# A helical minibinder on a Fluviicola monooxygenase-domain protein

The surface covered by this binder was the end of a target helix and the loop after it, flanked by the N-terminus and by a stretch of mixed acidic, polar and hydrophobic side chains. It belonged to an antibiotic biosynthesis monooxygenase domain-containing protein from Fluviicola. The 91-residue minibinder met it mainly with its second and third helices.

Target sequence: MFTVSYRFKIHSKQNELFEESWKEVTQLIYEYCGSLGSRLYKSDGNSYFGIAQWPDKQTWEESNLEDFDTNDWRSKMRACCESMEKLDELELIHDLWAEKAF

Starting binder: HEVSEEAEEEFEEAMEEYKEAIEEFEEVVEEAKEVGLPDIDMLEHALRQARKLYKKNRKLGIPKKKKPVEKAAKALKRLARLVREAIAEAQ

Modelled complex:
């Protein structure tokens, strides 16, 4: 299991469009590219933290939306960002969310 | 623009391949449960998503494009292969 984490800093007043476009991009990678799920968190300073899970790094590296992102959701998402930074490439060691652990 | 008969045939072939990939993945998920692999919930979510996408591409009015379906099938087949490798290591 391969996980990638990202930080997004968003232009003033672009939060709703960013959240919508991130969701739409995420749904496309989930539907077509083999992503195994994602979470997006909002933090202070108009900043977001996101994680996406993949079967392996190769699946993540080969993902692209060229042929089926007909609404240009990826471009819309990027336009909302002052910055979009890949933070870490991670391996899932334990999955102990409260629903599963208790 | 109208879709040619050849493009429709290629789409139907891709959809059949995707259906077969889903059926194979169903078997792989059941086997993963039997050997007690971790992350079964994530595999079950992937299976449900694949079934939803298959139905979505069968709806009238949805563009019949071969490439997105081929990409989805390829990704699911790769996941199935990775899970089979994990099953073999657990045995």
């Amino acid at each position: 299991m391969f996980t990638v984490s990202y930080r997004f800093k968003i232009h003033s007043k672009q939060n709703e469009l960013f959240e919508e476009s991130w969701k739409e991009v995420t749904q496309l990678i989930y539907e077509y590219c083999g992503s195994l799920g994602s979470r997006l968190y909002k933090s202070d300073g108009n900043s977001y933290f996101g994680i996406a899970q993949w079967p392996d790094k190769q699946t993540w590296e080969e993902s692209n939306l060229e042929d089926f992102d007909t609404n240009d959701w990826r471009s819309k998402m990027r336009a909302c960002c002052e910055s979009m930074e890949k933070l870490d490439e991670l391996e899932l060691i334990h999955d102990l969310w409260a629903e599963k652990a208790f | 623009h109208e879709v040619s008969e050849e493009a429709e045939e290629e789409f139907e072939e891709a959809m059949e391949e995707y259906k077969e990939a889903i059926e194979e993945f169903e078997e792989v998920v059941e086997e993963a449960k039997e050997v007690g692999l971790p992350d079964i919930d994530m595999l079950e979510h992937a299976l449900r998503q694949a079934r939803k996408l298959y139905k979505k591409n069968r709806k009238l009015g949805i563009p019949k494009k071969k490439k997105p379906v081929e990409k989805a099938a390829k990704a699911l087949k790769r996941l199935a292969r990775l899970v089979r490798e994990a099953i073999a290591e657990a045995q």

All structures and changes in binding described here were computed, and none was measured at the bench.

At the start, the binder's second helix ran past target Leu36, Tyr30, Glu31 and Tyr32, while its third reached from target Phe68 across Cys33 to Pro55 and Asp56. Each mutant was made from the template, the best design up to that point, and its edits were kept only if it came out ahead.

## The surface from target Tyr30 to Leu36

Changing binder Ala46 to Gln was predicted to improve binding. From the second helix, alanine had only grazed target Leu36, whereas glutamine rested against it, so the longer side chain probably filled spare room. Elsewhere, binder Lys71 gained contact with target Ser63 and Asn64, and binder Asp39 left target Met1. This mutant became the template.

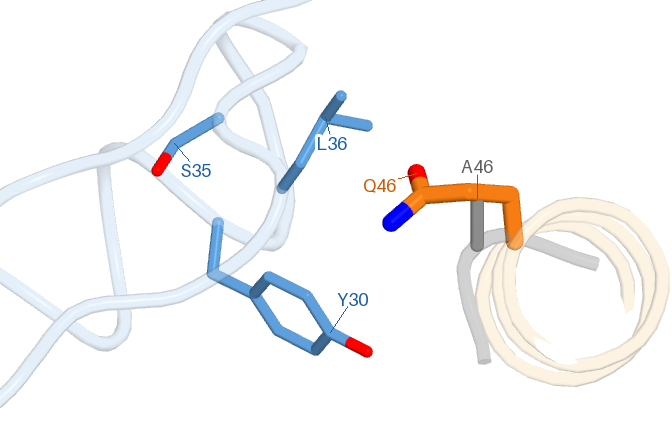
Binder Ala46 to Gln beside target Tyr30, Ser35 and Leu36, with the old side chain gray, the new one orange and target residues blue. Each close-up shows one of several predicted models, with close polar atoms joined by dashes; the description keeps to bonds found in a majority of the models.

A mutant combining His45 to Lys, Gln49 to Lys, Pro68 to Glu and Lys71 to Glu came out behind in the prediction. Lys49 added hydrogen bonds to the target backbone, but Lys45 lost the histidine's bond to target Tyr30, and Glu71 let go of target Glu62, Ser63 and Asn64. The salt bridge from binder Lys56 to target Glu31 also went. The losses presumably outweighed the gains, though no single edit could be blamed.

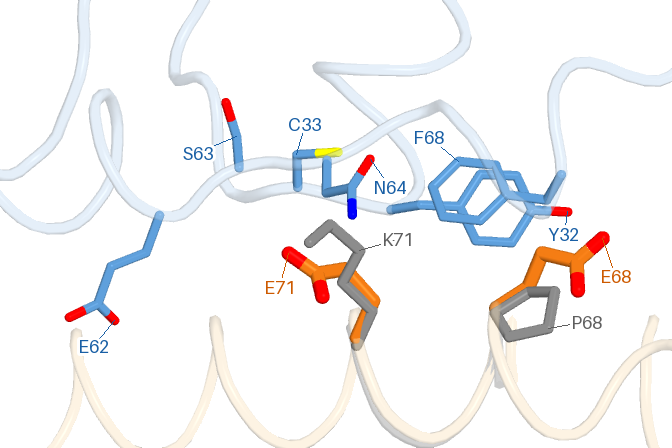
Binder Lys71 to Glu and Pro68 to Glu, with target Tyr32, Cys33, Glu62 and Phe68.

Ala72 to Leu, in the third helix, was predicted to impair binding severely. The alanine had sat against target Tyr32, close enough for their backbones to form a hydrogen bond. With leucine the binder could not be placed reliably, which suggested that so close an approach left no room for a larger side chain.

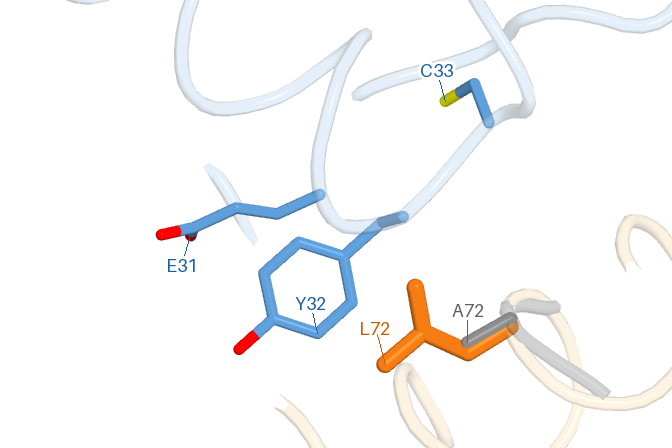
Binder Ala72 to Leu laid onto the template's pose, near target Glu31, Tyr32 and Cys33.

Pairing Leu53 to Pro with Ala72 to Leu also left the mutant far behind in the prediction, again without a dependable binding mode. Leu53 had lain against target Glu31 and Tyr32. Proline tends to disrupt a helix, but Leu72 alone had been enough to unsettle the complex, so the proline's own cost was unknown.

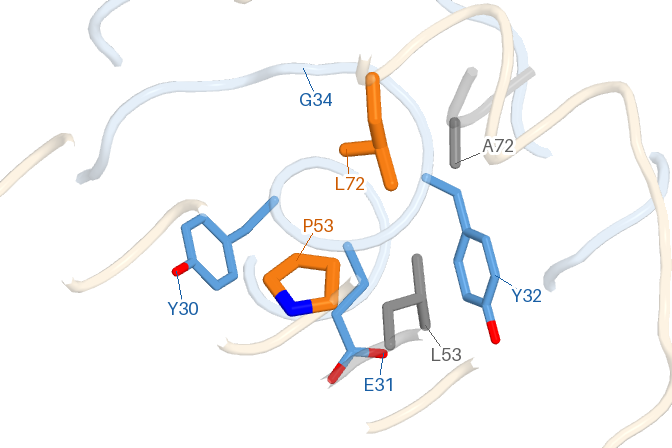
Binder Ala72 to Leu and Leu53 to Pro, with target Tyr30, Glu31, Tyr32 and Gly34.

Together, Gln49 to Arg, Leu53 to Pro, Asn57 to Gly and Leu79 to Arg were predicted to impair binding greatly. The original side chains had faced target Tyr30, Glu31, Tyr32 and Pro55, but the new complex was too uncertain to read. Proline and glycine may have weakened the second helix, and arginine may have suited the nonpolar ring of target Pro55 poorly.

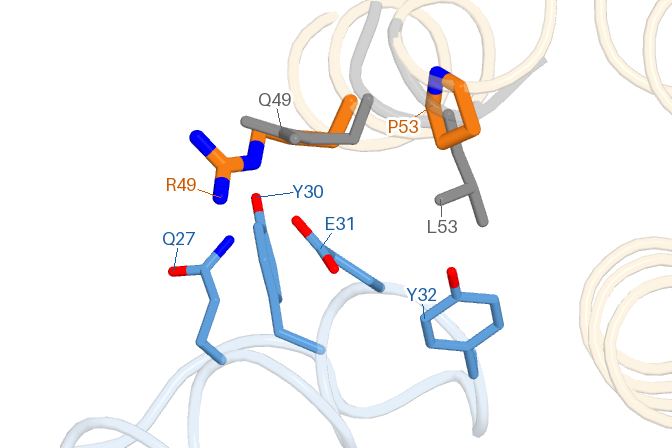
Binder Gln49 to Arg and Leu53 to Pro laid onto the template's pose, near target Tyr30, Glu31 and Tyr32.

With Asp39 to Arg and Gln49 to Arg, the mutant came out ahead in the prediction. Asp39, in a binder loop, had held a negative charge near target Asp95. Arginine removed that pairing and leaned on target Met1, while Arg49 kept the glutamine's contact with target Tyr30. Relief of repulsion was a plausible cause, although neither edit was tested alone. Both entered the template.

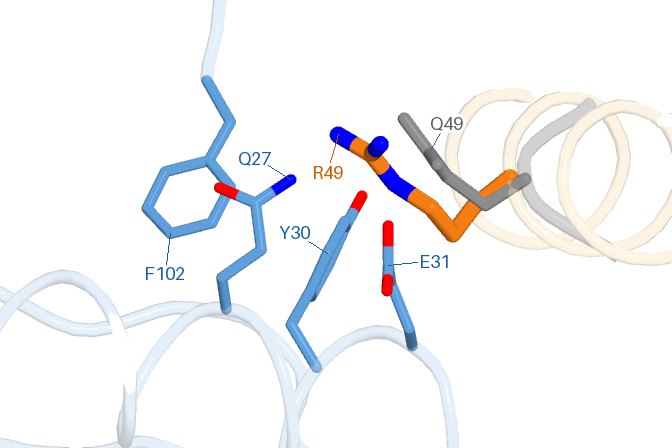
Binder Gln49 to Arg among target Gln27, Tyr30, Glu31 and Phe102.

## The third helix, from target Phe68 to Pro55

On its own, binder Pro68 to Leu was predicted to impair binding. Leucine touched the same target rings as proline, Tyr32 and Phe68, while the neighbouring binder Lys67 lost contact with target Asp67. A small rearrangement at this end of the helix might have accounted for the result.

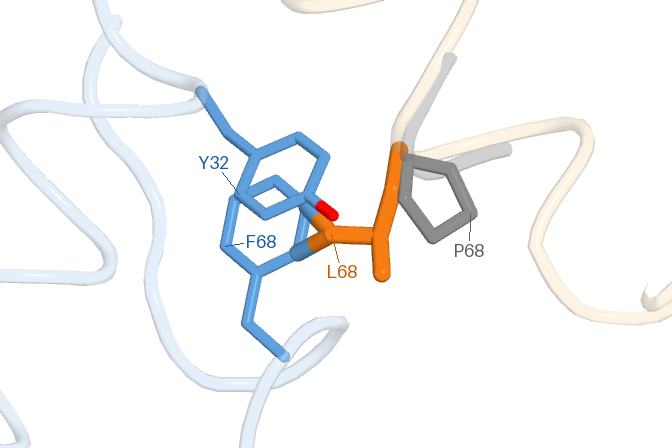
Binder Pro68 to Leu beside target Tyr32 and Phe68.

Arg78 to Lys with Leu82 to Ile came out far behind in the prediction. The contacts did not explain it. Lys78 retained the salt bridge to target Asp56 and the hydrogen bond to target Gln58, Ile82 still met target Pro55 and Asp56, and binder Leu79 even gained contact with target Leu36.

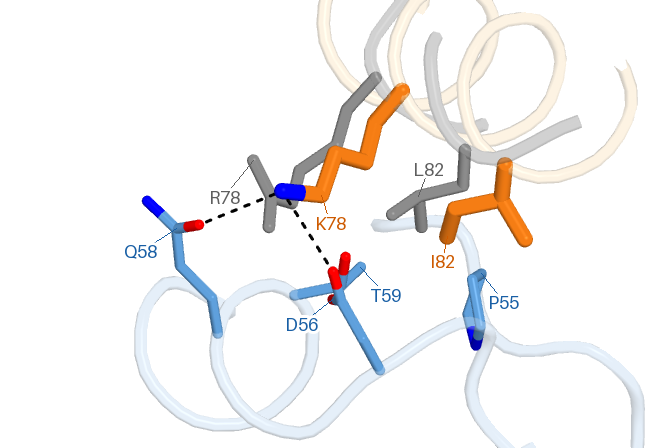
Binder Arg78 to Lys and Leu82 to Ile, with target Pro55, Asp56, Gln58 and Thr59.

The edit Ala75 to Trp was predicted to impair binding sharply. Alanine had rested on target Cys33, midway along the third helix's contact face, and the mutant had no convincing fit to the target. The bulky indole probably kept the helix from lying flat.

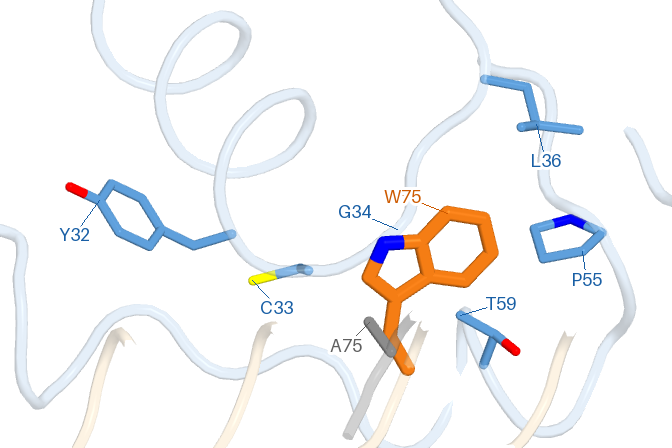
Binder Ala75 to Trp near target Tyr32, Cys33, Gly34 and Pro55.

## Target Tyr32 and the flanks of the site

Arg49 to Leu, Leu53 to Arg, Lys71 to Ile and Arg78 to Leu together fell far behind in the prediction. No trustworthy arrangement of the two chains emerged. Aliphatic side chains could not have replaced the bonds from Lys71 to the target Glu62 backbone, or from Arg78 to target Asp56 and Gln58, but the second-helix edits may have mattered as much.

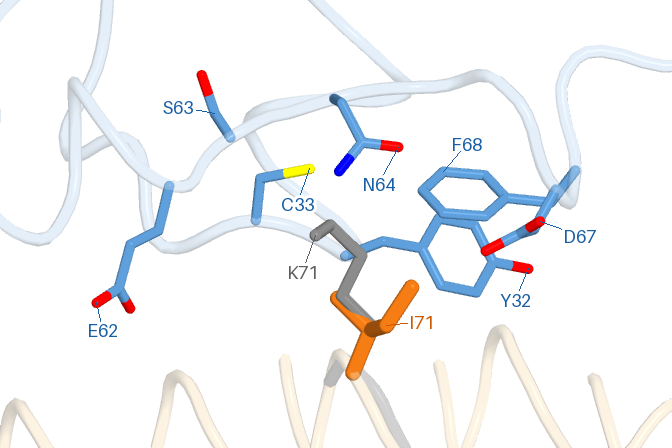
Binder Lys71 to Ile laid onto the template's pose, near target Cys33, Glu62, Ser63 and Phe68.

Binding was predicted to be heavily impaired by Leu53 to Trp. Leucine had fitted against target Glu31 and Tyr32, whereas tryptophan left the binder's position unresolved. Since both are hydrophobic, size or shape seemed the likelier problem.

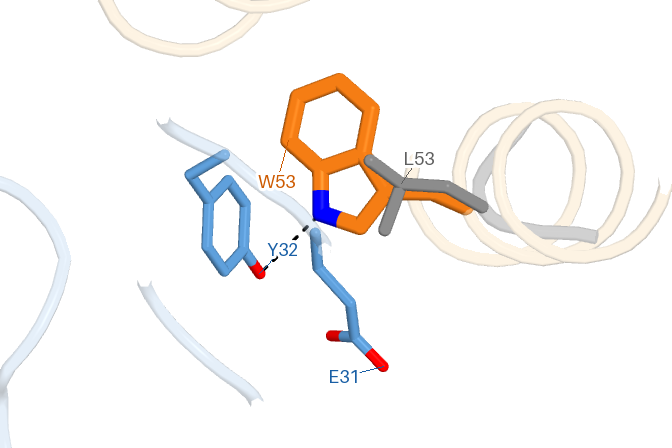
Binder Leu53 to Trp beside target Glu31 and Tyr32.

The mutant carrying Arg39 to Tyr, Pro68 to Ala, Lys71 to Ala and Leu82 to Lys came out far behind in the prediction. The binder shifted, and Tyr39 lay against target Met1 and Leu92. Neither alanine reached target Phe68, Lys82 only brushed target Met1 and Pro55, and binder Leu53 came away from target Glu31 and Tyr32. New hydrogen bonds to the target backbone at Ser35 and Leu36 apparently did not repay the lost packing.

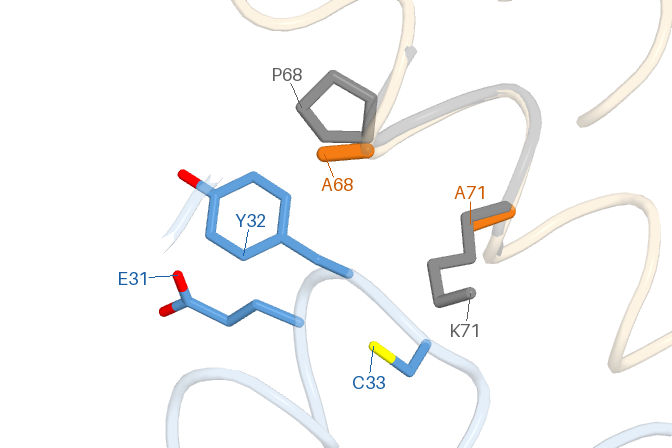
Binder Lys71 to Ala and Pro68 to Ala, with the template laid onto the new pose beside target Glu31, Tyr32 and Cys33.

Gln46 to Thr and Leu82 to Met were jointly predicted to impair binding by a wide margin. Threonine, like the original alanine, scarcely reached target Leu36, and binder Ala72 lost its packing against target Tyr32. Methionine kept the leucine's contacts with target Pro55 and Asp56. Shorter reach at position 46 was a reasonable explanation, though it did not clear the methionine.

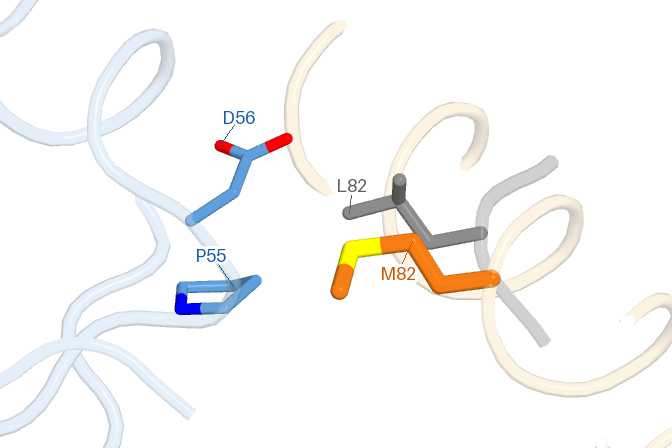
Binder Leu82 to Met beside target Pro55 and Asp56.

## The aromatic pair, target Tyr32 and Phe68

Binder Pro68 to Asp put the mutant far behind in the prediction. Aspartate still touched target Tyr32 and Phe68, and binder Lys67 again lost target Asp67. Leucine had lost that same contact at less cost, so the extra penalty may have come from pressing a carboxylate against aromatic rings.

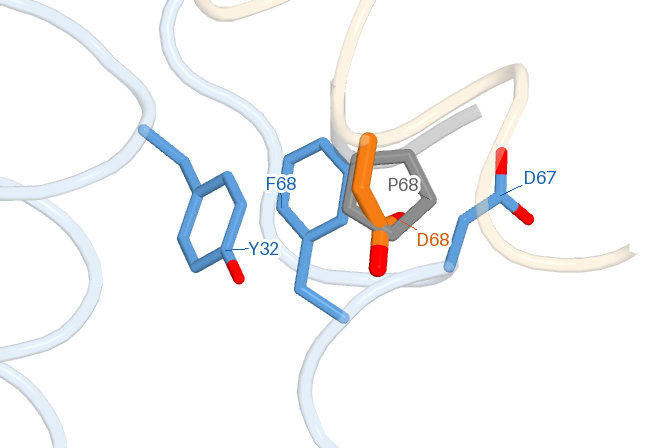
Binder Pro68 to Asp with target Tyr32, Asp67 and Phe68.

The combination of Leu37 to Ala, Asn57 to Asp, Pro68 to Leu and Val69 to Ile was predicted to improve binding. Asp57 formed a hydrogen bond with target Tyr32, which asparagine had only skimmed, and binder Lys65 bonded to it too. Leu68 stayed on the aromatic pair, and binder Lys67 moved from target Asp67 to Phe68. Ile69 just reached target Tyr32, while position 37 made no lasting contact before or after. Because Leu68 alone had come out behind, the gain seemed to depend on its companions, perhaps through the new hydrogen bonds. All four edits passed into the template.

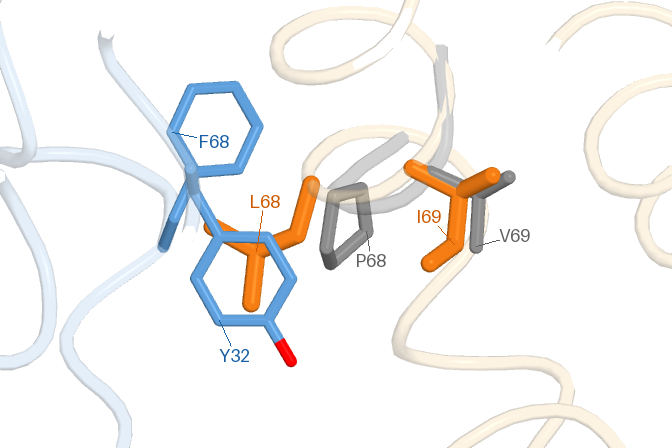
Binder Pro68 to Leu and Val69 to Ile beside target Tyr32 and Phe68.

## The target's acidic residues, Asp56, Glu62 and Asp95

A mutant with Arg49 to Lys, Lys71 to Ala, Ala75 to Leu and Arg78 to Glu came out far behind in the prediction. It yielded no well-defined complex, and several causes were possible. In the template's arrangement, Glu78 would have faced the like charge of target Asp56, Ala71 could not have bonded to the target Glu62 backbone, and Leu75 might have crowded target Cys33.

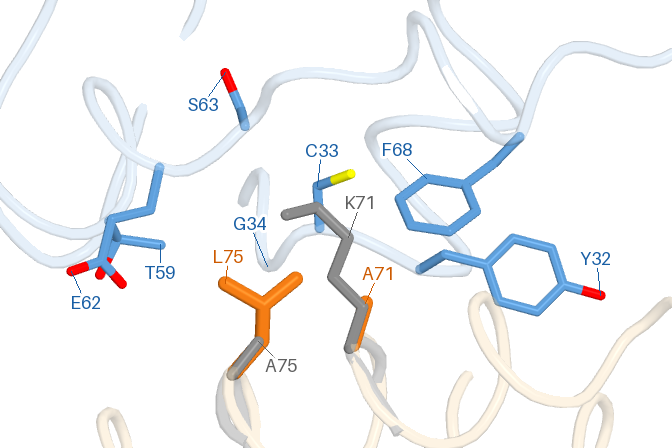
Binder Lys71 to Ala and Ala75 to Leu laid onto the template's pose, near target Cys33, Gly34, Glu62 and Phe68.

Met42 to Lys, in the second helix, was predicted to impair binding. Lysine made a salt bridge with target Asp95 but gave up the methionine's packing against target Leu36, and binder Arg39 slipped off target Met1. In this template Arg39 already paired with target Asp95, so another positive charge probably offered less than the packing it displaced.

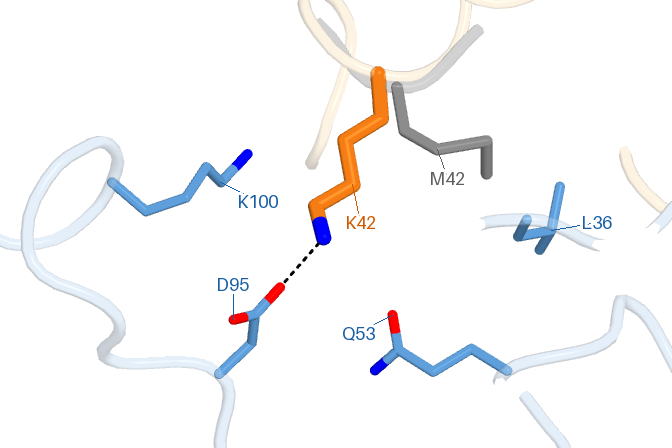
Binder Met42 to Lys among target Leu36, Gln53, Asp95 and Lys100.

Arg39 to Phe, Arg49 to Phe, Lys71 to Asn and Arg78 to Gln left the mutant far behind in the prediction, with its place on the target in doubt. Every edit removed a positive charge. That ruled out the salt bridges to target Asp95 and Asp56, and Phe49 could not make the arginine's hydrogen bonds to the backbone of target Tyr30 and Glu31. Losing this polar network was a likely cause, though the individual costs could not be separated.

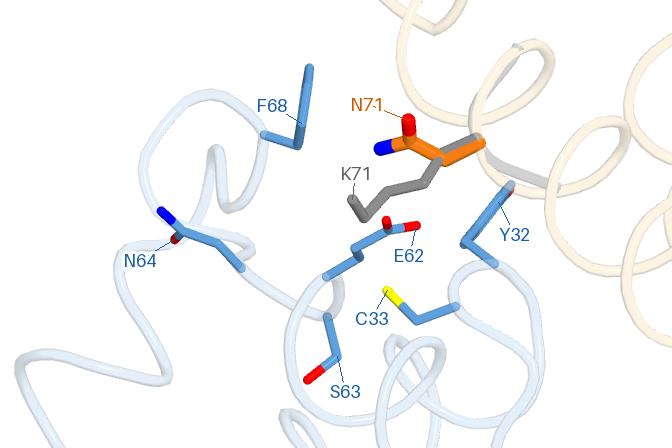
Binder Lys71 to Asn laid onto the template's pose, near target Cys33, Glu62, Ser63 and Phe68.

## The interface as a whole

The best design came out far ahead of the starting binder in the prediction. It carried Leu37 to Ala, Asp39 to Arg, Ala46 to Gln, Gln49 to Arg, Asn57 to Asp, Pro68 to Leu and Val69 to Ile.

Final binder: HEVSEEAEEEFEEAMEEYKEAIEEFEEVVEEAKEVGAPRIDMLEHQLRRARKLYKKDRKLGIPKKKKLIEKAAKALKRLARLVREAIAEAQ

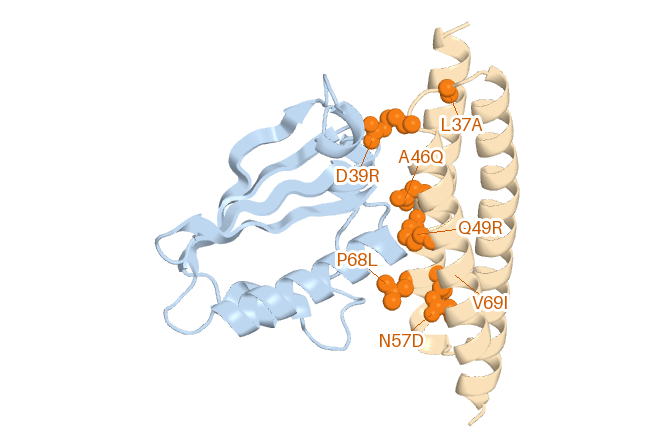
The final complex, with the target pale blue, the binder pale orange and side chains that differ from the start as orange spheres.

The predictions favored a binder that lay close over target Tyr32 and Cys33, with alanines at positions 72 and 75 and leucine at 53. Around that centre they favored Met42 and Gln46 reaching target Leu36, and a nonpolar residue at 68 against the aromatic pair. The best design also kept Leu79 and Leu82 on target Pro55 and offered target Tyr32 hydrogen bonds through Asp57 and Lys65.

At the margins, the predictions favored long, positive binder side chains: Arg39 near target Asp95, Arg49 and Lys71 bonding to the target backbone, and Arg78 facing target Asp56 and Gln58. That preference rested on combined edits, so it was less certain for any one position. They went against added bulk at 53, 72 or 75, a carboxylate at 68, and trading the packing at 42 for a salt bridge. Even the conservative pair of edits at 78 and 82 fared poorly, so keeping the same contacts was no guarantee of keeping predicted binding.